The site on acyl-coenzyme A thioesterase 13 from Coccinellidae is mostly an extended N-terminal stretch, where serines, threonines and positively charged side chains mingle with a few hydrophobic ones. A binder must replace the hydrogen bonds that these polar groups and the backbone make with water, while also covering scattered nonpolar surface. All structures and binding effects described here come from computation rather than measurement.

Target sequence: MVAFTRKFCSSTRLTAEYIKNYLRDTKNYEQQFKNLKIITMEKGTCIAEMDVEERHTNAMRTLHGGCTATLVDSLSSYGLSSLEKGNVAHVSVNLNIRYMQGGEVGKKIVIESVTTKCGKNLAFLDVTIKDKESGRILAKGEHTKYLLNSPTSIGK

Starting minibinder: SEEAMRAEALRLLLEDARAAFIKNGLNPDFKIVEQTLEVKDGVYRLTIKTAEGVEHTIELEAEQ

Backbone model:
Amino acid sequence: MVAFTRKFCSSTRLTAEYIKNYLRDTKNYEQQFKNLKIITMEKGTCIAEMDVEERHTNAMRTLHGGCTATLVDSLSSYGLSSLEKGNVAHVSVNLNIRYMQGGEVGKKIVIESVTTKCGKNLAFLDVTIKDKESGRILAKGEHTKYLLNSPTSIGK
Amino acid sequence: SEEAMRAEALRLLLEDARAAFIKNGLNPDFKIVEQTLEVKDGVYRLTIKTAEGVEHTIELEAEQ
Repeated sequence: MVAFTRKFCSSTRLTAEYIKNYLRDTKNYEQQFKNLKIITMEKGTCIAEMDVEERHTNAMRTLHGGCTATLVDSLSSYGLSSLEKGNVAHVSVNLNIRYMQGGEVGKKIVIESVTTKCGKNLAFLDVTIKDKESGRILAKGEHTKYLLNSPTSIGK
Repeated sequence: SEEAMRAEALRLLLEDARAAFIKNGLNPDFKIVEQTLEVKDGVYRLTIKTAEGVEHTIELEAEQ
């Protein structure tokens, strides 16, 4: 006699350890973040720290605007993947960055991403990047992602 | 027995977890570093954390 009924109710989410392993091993564009230290990654939130190194900077030796945008894109995606509904493939629909101050070489920045809504088809993420020592906001980002019906692409 | 039920539930839950990993494009040959089996009201809930850093929760319900 069958003793159990399967309920195909399962949830899979990514954790900080998964991203740490991914960043250690990847050769793609995100390899520039190997020195990223993830502090928290759960419930749609990702908080991380990174030392600003020369490779992250523009000609004025401050955090490159493109690097800032990539931090917003990547860390919001990591935070989203910590939710079961967000642990799927997703693609950017919109990425907005407000640049407020430069981040200098040798300074440590804090990146905080929050999933403000994870709907059926769209997810909305807010990101703040701050200088850790002073607490000054360097940039604010908004990211809108479309959720696909396929497995997550992170770490593939 | 209660022990036998838990053992069979765990076996089925691990099989279903492997299938879920395949469906999600994750490595089905995972190594478990944390495992919790909870039983409440006839529902057997397995939570695993893998060495790769994936957390997975899955359930079975006992039949009457």

Initially, the binder's third strand pairs with the target backbone, and its helix lies against target Phe4 and Arg6. Each design makes two mutations in the parent, the best binder up to that point.

## Design 1: L26F and E55R

If L26F and E55R were made, binding would probably be little changed. In the binder's loop, Leu26 only grazes target Thr12 and Tyr18, whereas phenylalanine contacts both, plus Leu14, Thr152 and Lys156. Binder Arg55, however, replaces a salt bridge to target Arg13 with a like charge. A gain and a loss may cancel, and the parent stays.

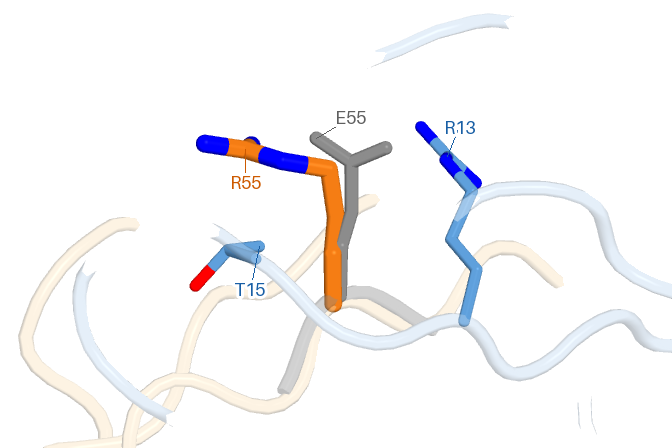
E55R beside target Arg13 and Thr15, with the old side chain gray, the new one orange and target residues blue. Each close-up shows one of several predicted models, with close polar atoms joined by dashes; only those that persist from model to model count as bonds in the text.

## Design 2: L12F and A20M

The L12F and A20M variant is predicted to bind far more strongly than the parent. On the binder's helix, Leu12 touches target Phe4, while the broader phenylalanine also reaches Arg6. Binder Met20 brushes target Ser10 and Thr12, where alanine has no lasting contact, and binder Asp16 and Phe21 gain contacts with those same residues. The helix may be better seated, through either mutation. This becomes the parent.

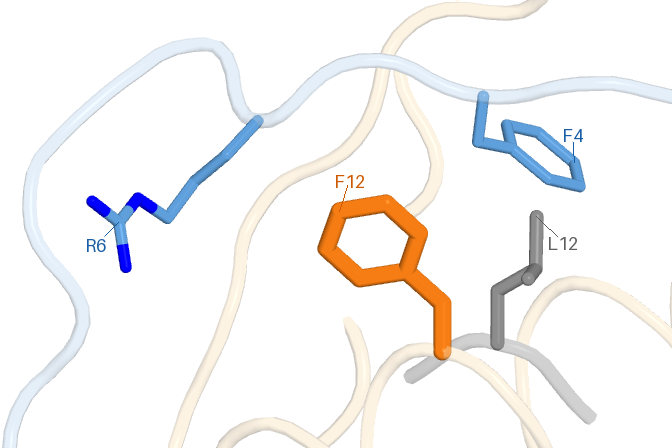
L12F beside target Phe4 and Arg6.

## Design 3: E8Y and V54L

Together, E8Y and V54L are strongly unfavorable for predicted binding. Binder Glu8 rests against target Phe4, but tyrosine only skims it. Binder Leu54 keeps valine's contact with target Tyr18, while binder Leu26 loses its own, perhaps through crowding.

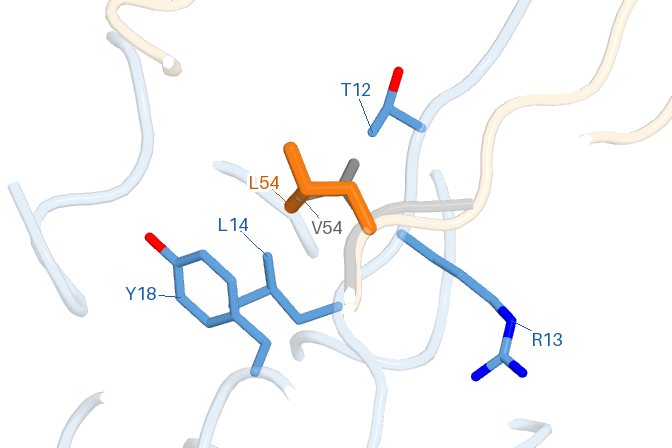
V54L with target Thr12, Arg13, Leu14 and Tyr18.

## Design 4: F12L and E61A

With F12L and E61A, binding would probably be badly compromised. Binder Ala61 preserves the backbone bond to target Thr5 and the contact with Lys7, though without a complementary charge. Binder Leu12 no longer reaches target Arg6, and the helix contacts gained in design 2 disappear. This suggests, without proving, that the aromatic ring matters.

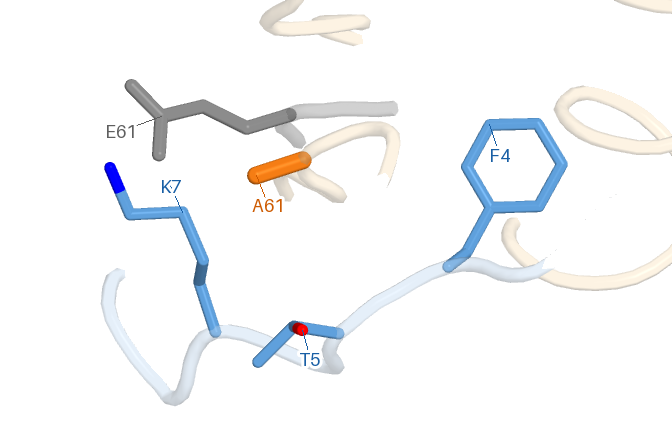
E61A with target Phe4, Thr5 and Lys7.

## Design 5: I58W and E59W

For the I58W and E59W variant, modelled binding is weaker than the parent's. In the third strand, binder residue 58 moves from target Ser10 to Phe8, and the previously peripheral residue 59 pairs with target Cys9. Meanwhile, the binder's helix loses contacts with target Val2 and Phe4. Accommodating two bulky rings may pull the target's tip away.

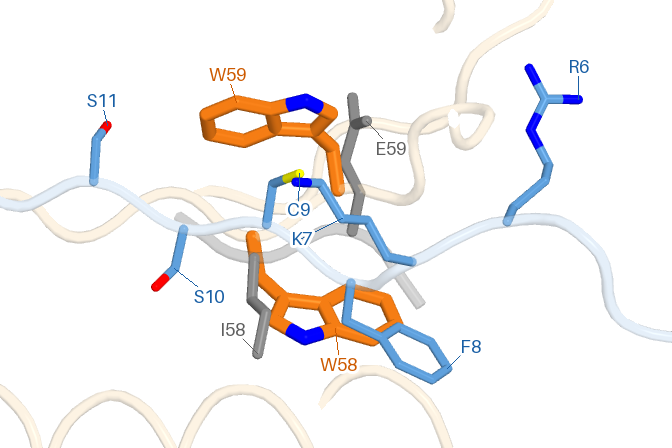
I58W and E59W along target Arg6 through Ser11.

## Design 6: E8M and H56N

The combination of E8M and H56N is predicted to be highly unfavorable. Binder Met8 still touches target Phe4, and binder Asn56 retains histidine's hydrogen bonds to target Ser11 and Thr12. These local contacts do not explain the drop, although the binder's helix loses contacts with target Ser10, Thr12 and Thr152.

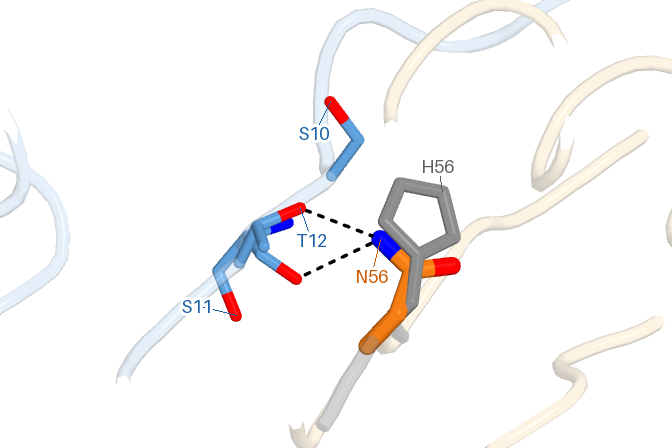
H56N with target Ser10, Ser11 and Thr12.

## Design 7: A4K and Y44A

Making A4K and Y44A would probably leave binding about the same. Binder position 4 has no lasting target contact as either residue. On the second strand, binder Ala44 touches target Phe4 as tyrosine does, suggesting that this ring is dispensable. The parent is kept.

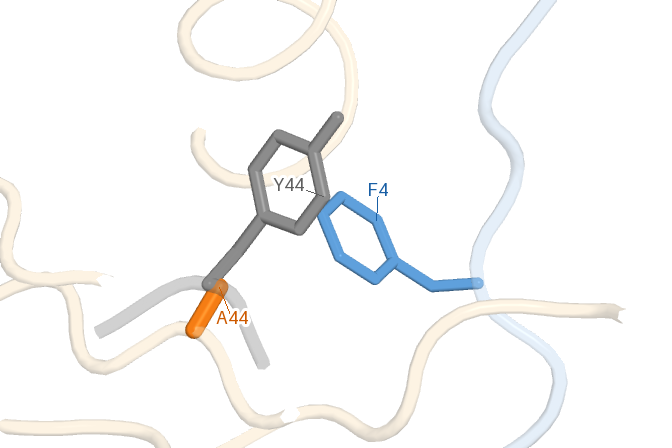
Y44A beside target Phe4.

## Design 8: H56V and A62E

The H56V and A62E variant has far weaker computed binding than the parent. No reliable bound arrangement emerges, so explanations are tentative. Valine cannot supply binder His56's side-chain hydrogen bonds to target Ser11 and Thr12, and glutamate puts a charge where binder Ala62 meets the nonpolar ring of target Phe4.

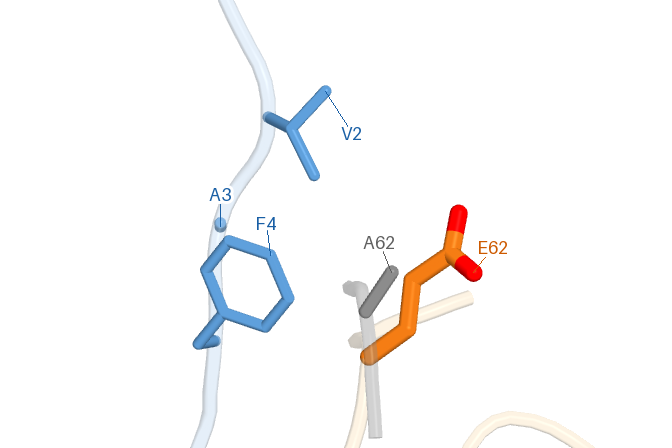
A62E with target Val2, Ala3 and Phe4.

## Design 9: A9I and E63N

Together, A9I and E63N are neutral for predicted binding. Binder Ile9 keeps alanine's contact with target Phe4. Near the binder's end, Asn63 retains the backbone bond to target Ala3 and adds a hydrogen bond to Thr5, which may merely replace one with water. Neither mutation is carried forward.

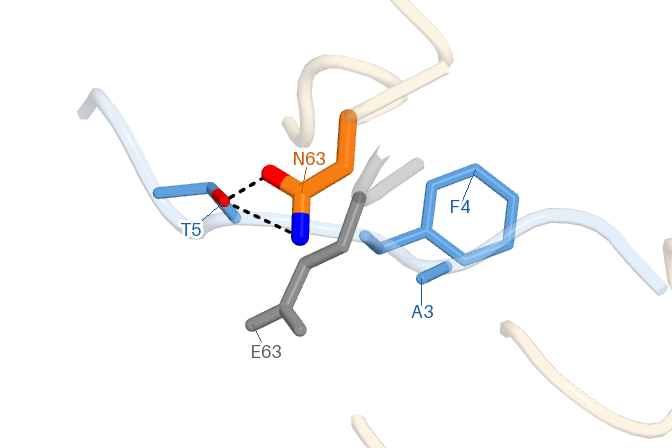
E63N with target Ala3, Phe4 and Thr5.

## Design 10: M20A and H56Q

If M20A and H56Q were made, binding would probably suffer greatly. Binder Gln56 preserves the hydrogen bonds to target Ser11 and Thr12, while binder Ala20 gives up a faint contact with target Ser10. The same helix contacts vanish as in design 6, so histidine's shape may matter beyond its hydrogen bonds, though losing methionine could also contribute.

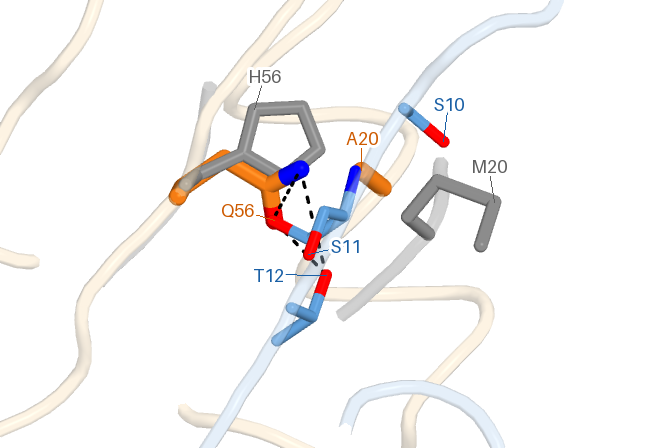
H56Q and M20A with target Ser10, Ser11 and Thr12.

## Design 11: N24L and L26F

The N24L and L26F variant is expected to bind more strongly than the parent. At the end of the binder's helix, residue 24 trades a backbone bond to target Thr152 for one to Lys156, and its leucine meets target Thr12. Binder Phe26 extends leucine's contact with target Tyr18 to Thr12, Leu14, Thr152 and Lys156. Together they plausibly bury more nonpolar surface, without the charge repulsion of design 1. This becomes the parent.

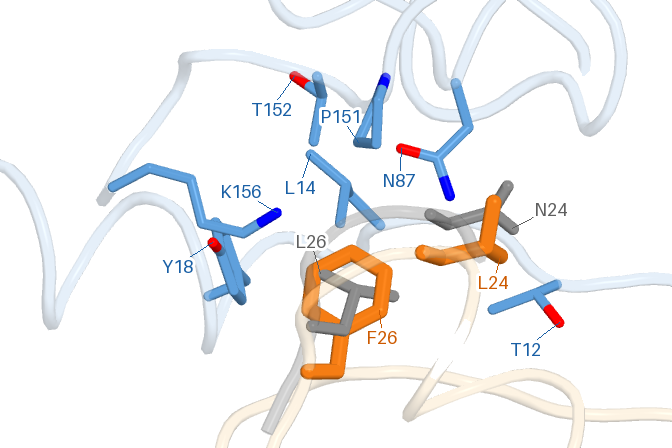
N24L and L26F among target Thr12, Leu14, Tyr18, Thr152 and Lys156.

## Design 12: F21I and G25A

Combining F21I and G25A is very unfavorable for modelled binding, and the complex becomes too uncertain to interpret. In the parent, binder Phe21 lies against target Thr12 and binder Gly25 grazes target Lys156. Isoleucine may cover the threonine poorly, or the loop may need glycine's backbone freedom.

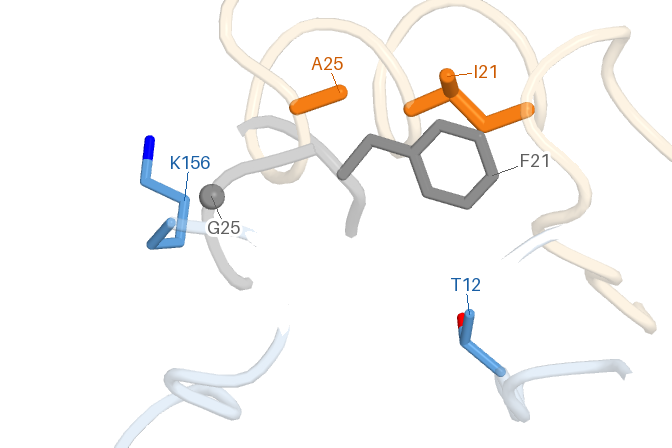
F21I and G25A with target Thr12 and Lys156.

## Design 13: L60H and A62F

With L60H and A62F, binding would probably be severely compromised. Binder Leu60 and Ala62 both contact target Phe4, but the histidine keeps only target Lys7 and the phenylalanine meets target Thr5 instead. Binder Met5, Glu8 and Ala9 also lose that ring. Added polarity and bulk appear to dismantle its pocket.

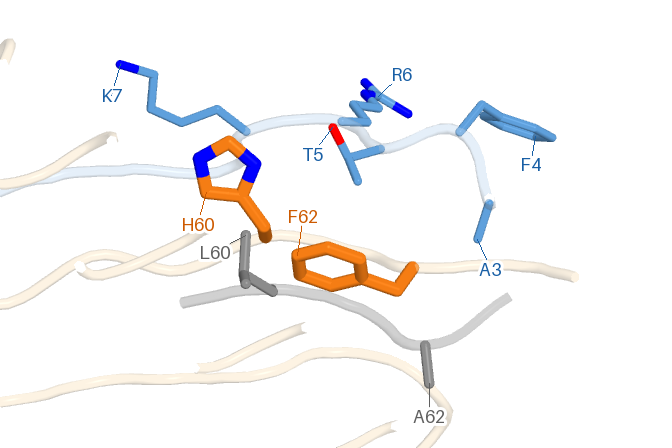
L60H and A62F along target Ala3 through Lys7.

## Design 14: V54A and E59P

For the V54A and E59P variant, predicted binding is far weaker than the parent's, with no dependable placement on the target. Binder Glu59 makes backbone hydrogen bonds with target Phe8 and Cys9, a pairing that proline, lacking an amide hydrogen, could disrupt. Shortening binder Val54 may also uncover target Tyr18.

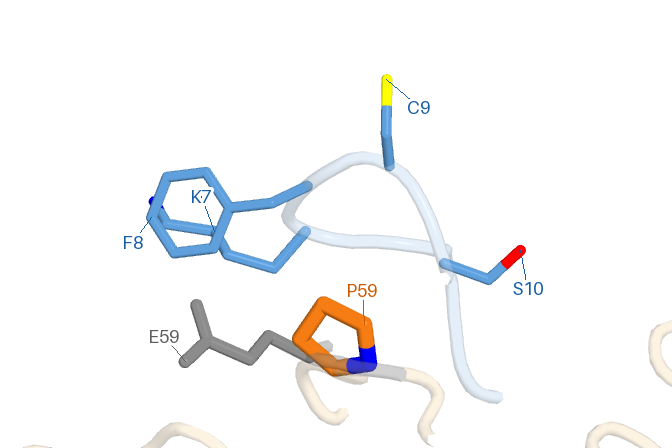
E59P with target Lys7, Phe8, Cys9 and Ser10.

## Design 15: F26W and E52T

Together, F26W and E52T are strongly unfavorable for computed binding. Binder Trp26 loses phenylalanine's contacts with target Tyr18 and Lys156, perhaps because it is too large. Binder Glu52 lies against target Tyr18 and bonds through its backbone to Asn21, whereas threonine hardly reaches either. Both mutations thus withdraw contact from the same tyrosine.

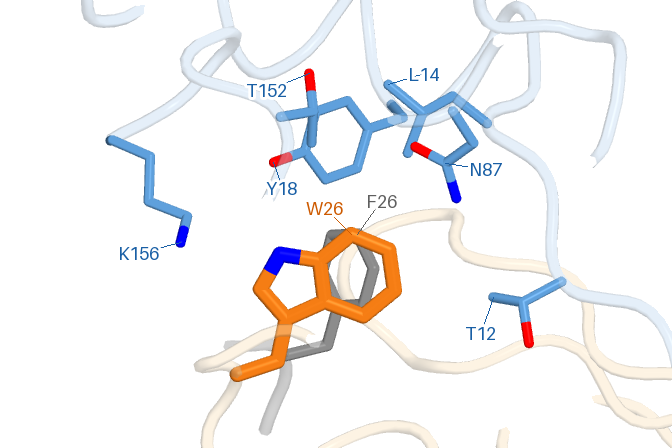
F26W among target Thr12, Leu14, Tyr18, Thr152 and Lys156.

## Design 16: D16K and F21Y

Making D16K and F21Y would probably weaken binding greatly. Binder Asp16 forms a salt bridge with target Lys7 and a hydrogen bond with Ser10. Lysine forfeits both and rests on target Phe8. Binder Tyr21 loses phenylalanine's contact with target Thr12. Charge reversal near a basic segment and a poorly accommodated hydroxyl are both plausible causes.

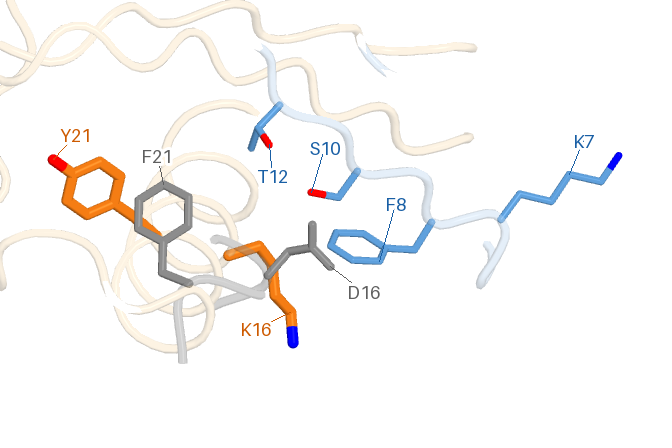
D16K and F21Y with target Lys7, Phe8, Ser10 and Thr12.

## Design 17: F12L and H56N

The F12L and H56N variant is predicted to bind more weakly than the parent. Binder Leu12 still touches target Phe4, and binder Asn56 adds target Ser10 to histidine's hydrogen-bond partners. However, binder Asp16 switches from target Lys7 and Ser10 to Arg6, and binder Phe21 leaves target Thr12. As in designs 4 and 6, the helix seems to sit differently.

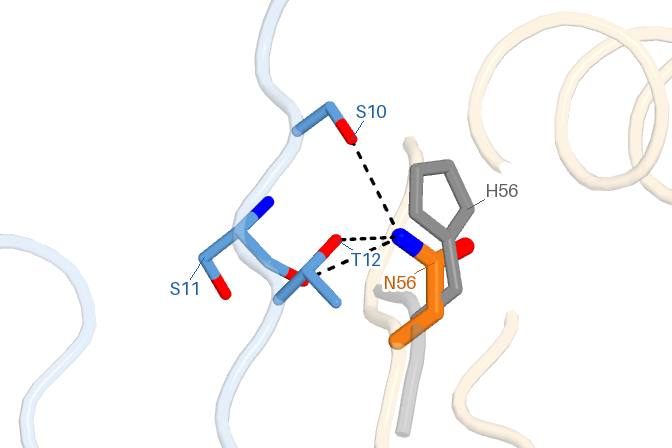
H56N beside target Ser10, Ser11 and Thr12.

## What the target wants

Design 11 is the best overall. It carries L12F, A20M, N24L and L26F, and its predicted binding is far stronger than that of the starting binder.

Final sequence: SEEAMRAEALRFLLEDARAMFIKLGFNPDFKIVEQTLEVKDGVYRLTIKTAEGVEHTIELEAEQ

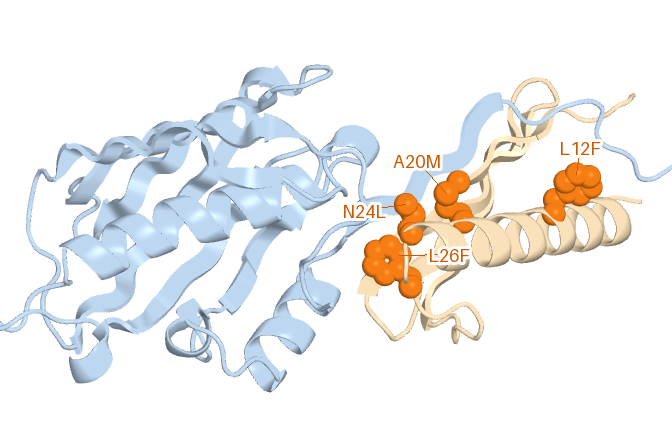
The final complex, with the target pale blue, the binder pale orange and side chains that differ from the start as orange spheres.

The predictions favor a binder whose residues 53 to 63 pair with the target backbone, with nonpolar cover at both ends. Around target Phe4, they favor aromatic Phe12, aliphatic Leu60 and small Ala62 on the binder. Around target Thr12, Leu14 and Tyr18, they favor binder Phe21, Leu24, Phe26 and Val54, supported by Glu52, with Met20 and flexible Gly25 retained. The preferred polar partners are binder His56 for target Ser11 and Thr12, and acidic binder Asp16 and Glu55 for target Lys7 and Arg13.

Binder positions 4, 9, 44 and 63 appear tolerant, although every mutation comes paired, so individual preferences remain inferences. The predictions argue against proline or adjacent tryptophans in the pairing strand, positive charges facing the target's basic residues, polarity or bulk at binder positions 60 and 62, and a ring larger than phenylalanine at binder position 26.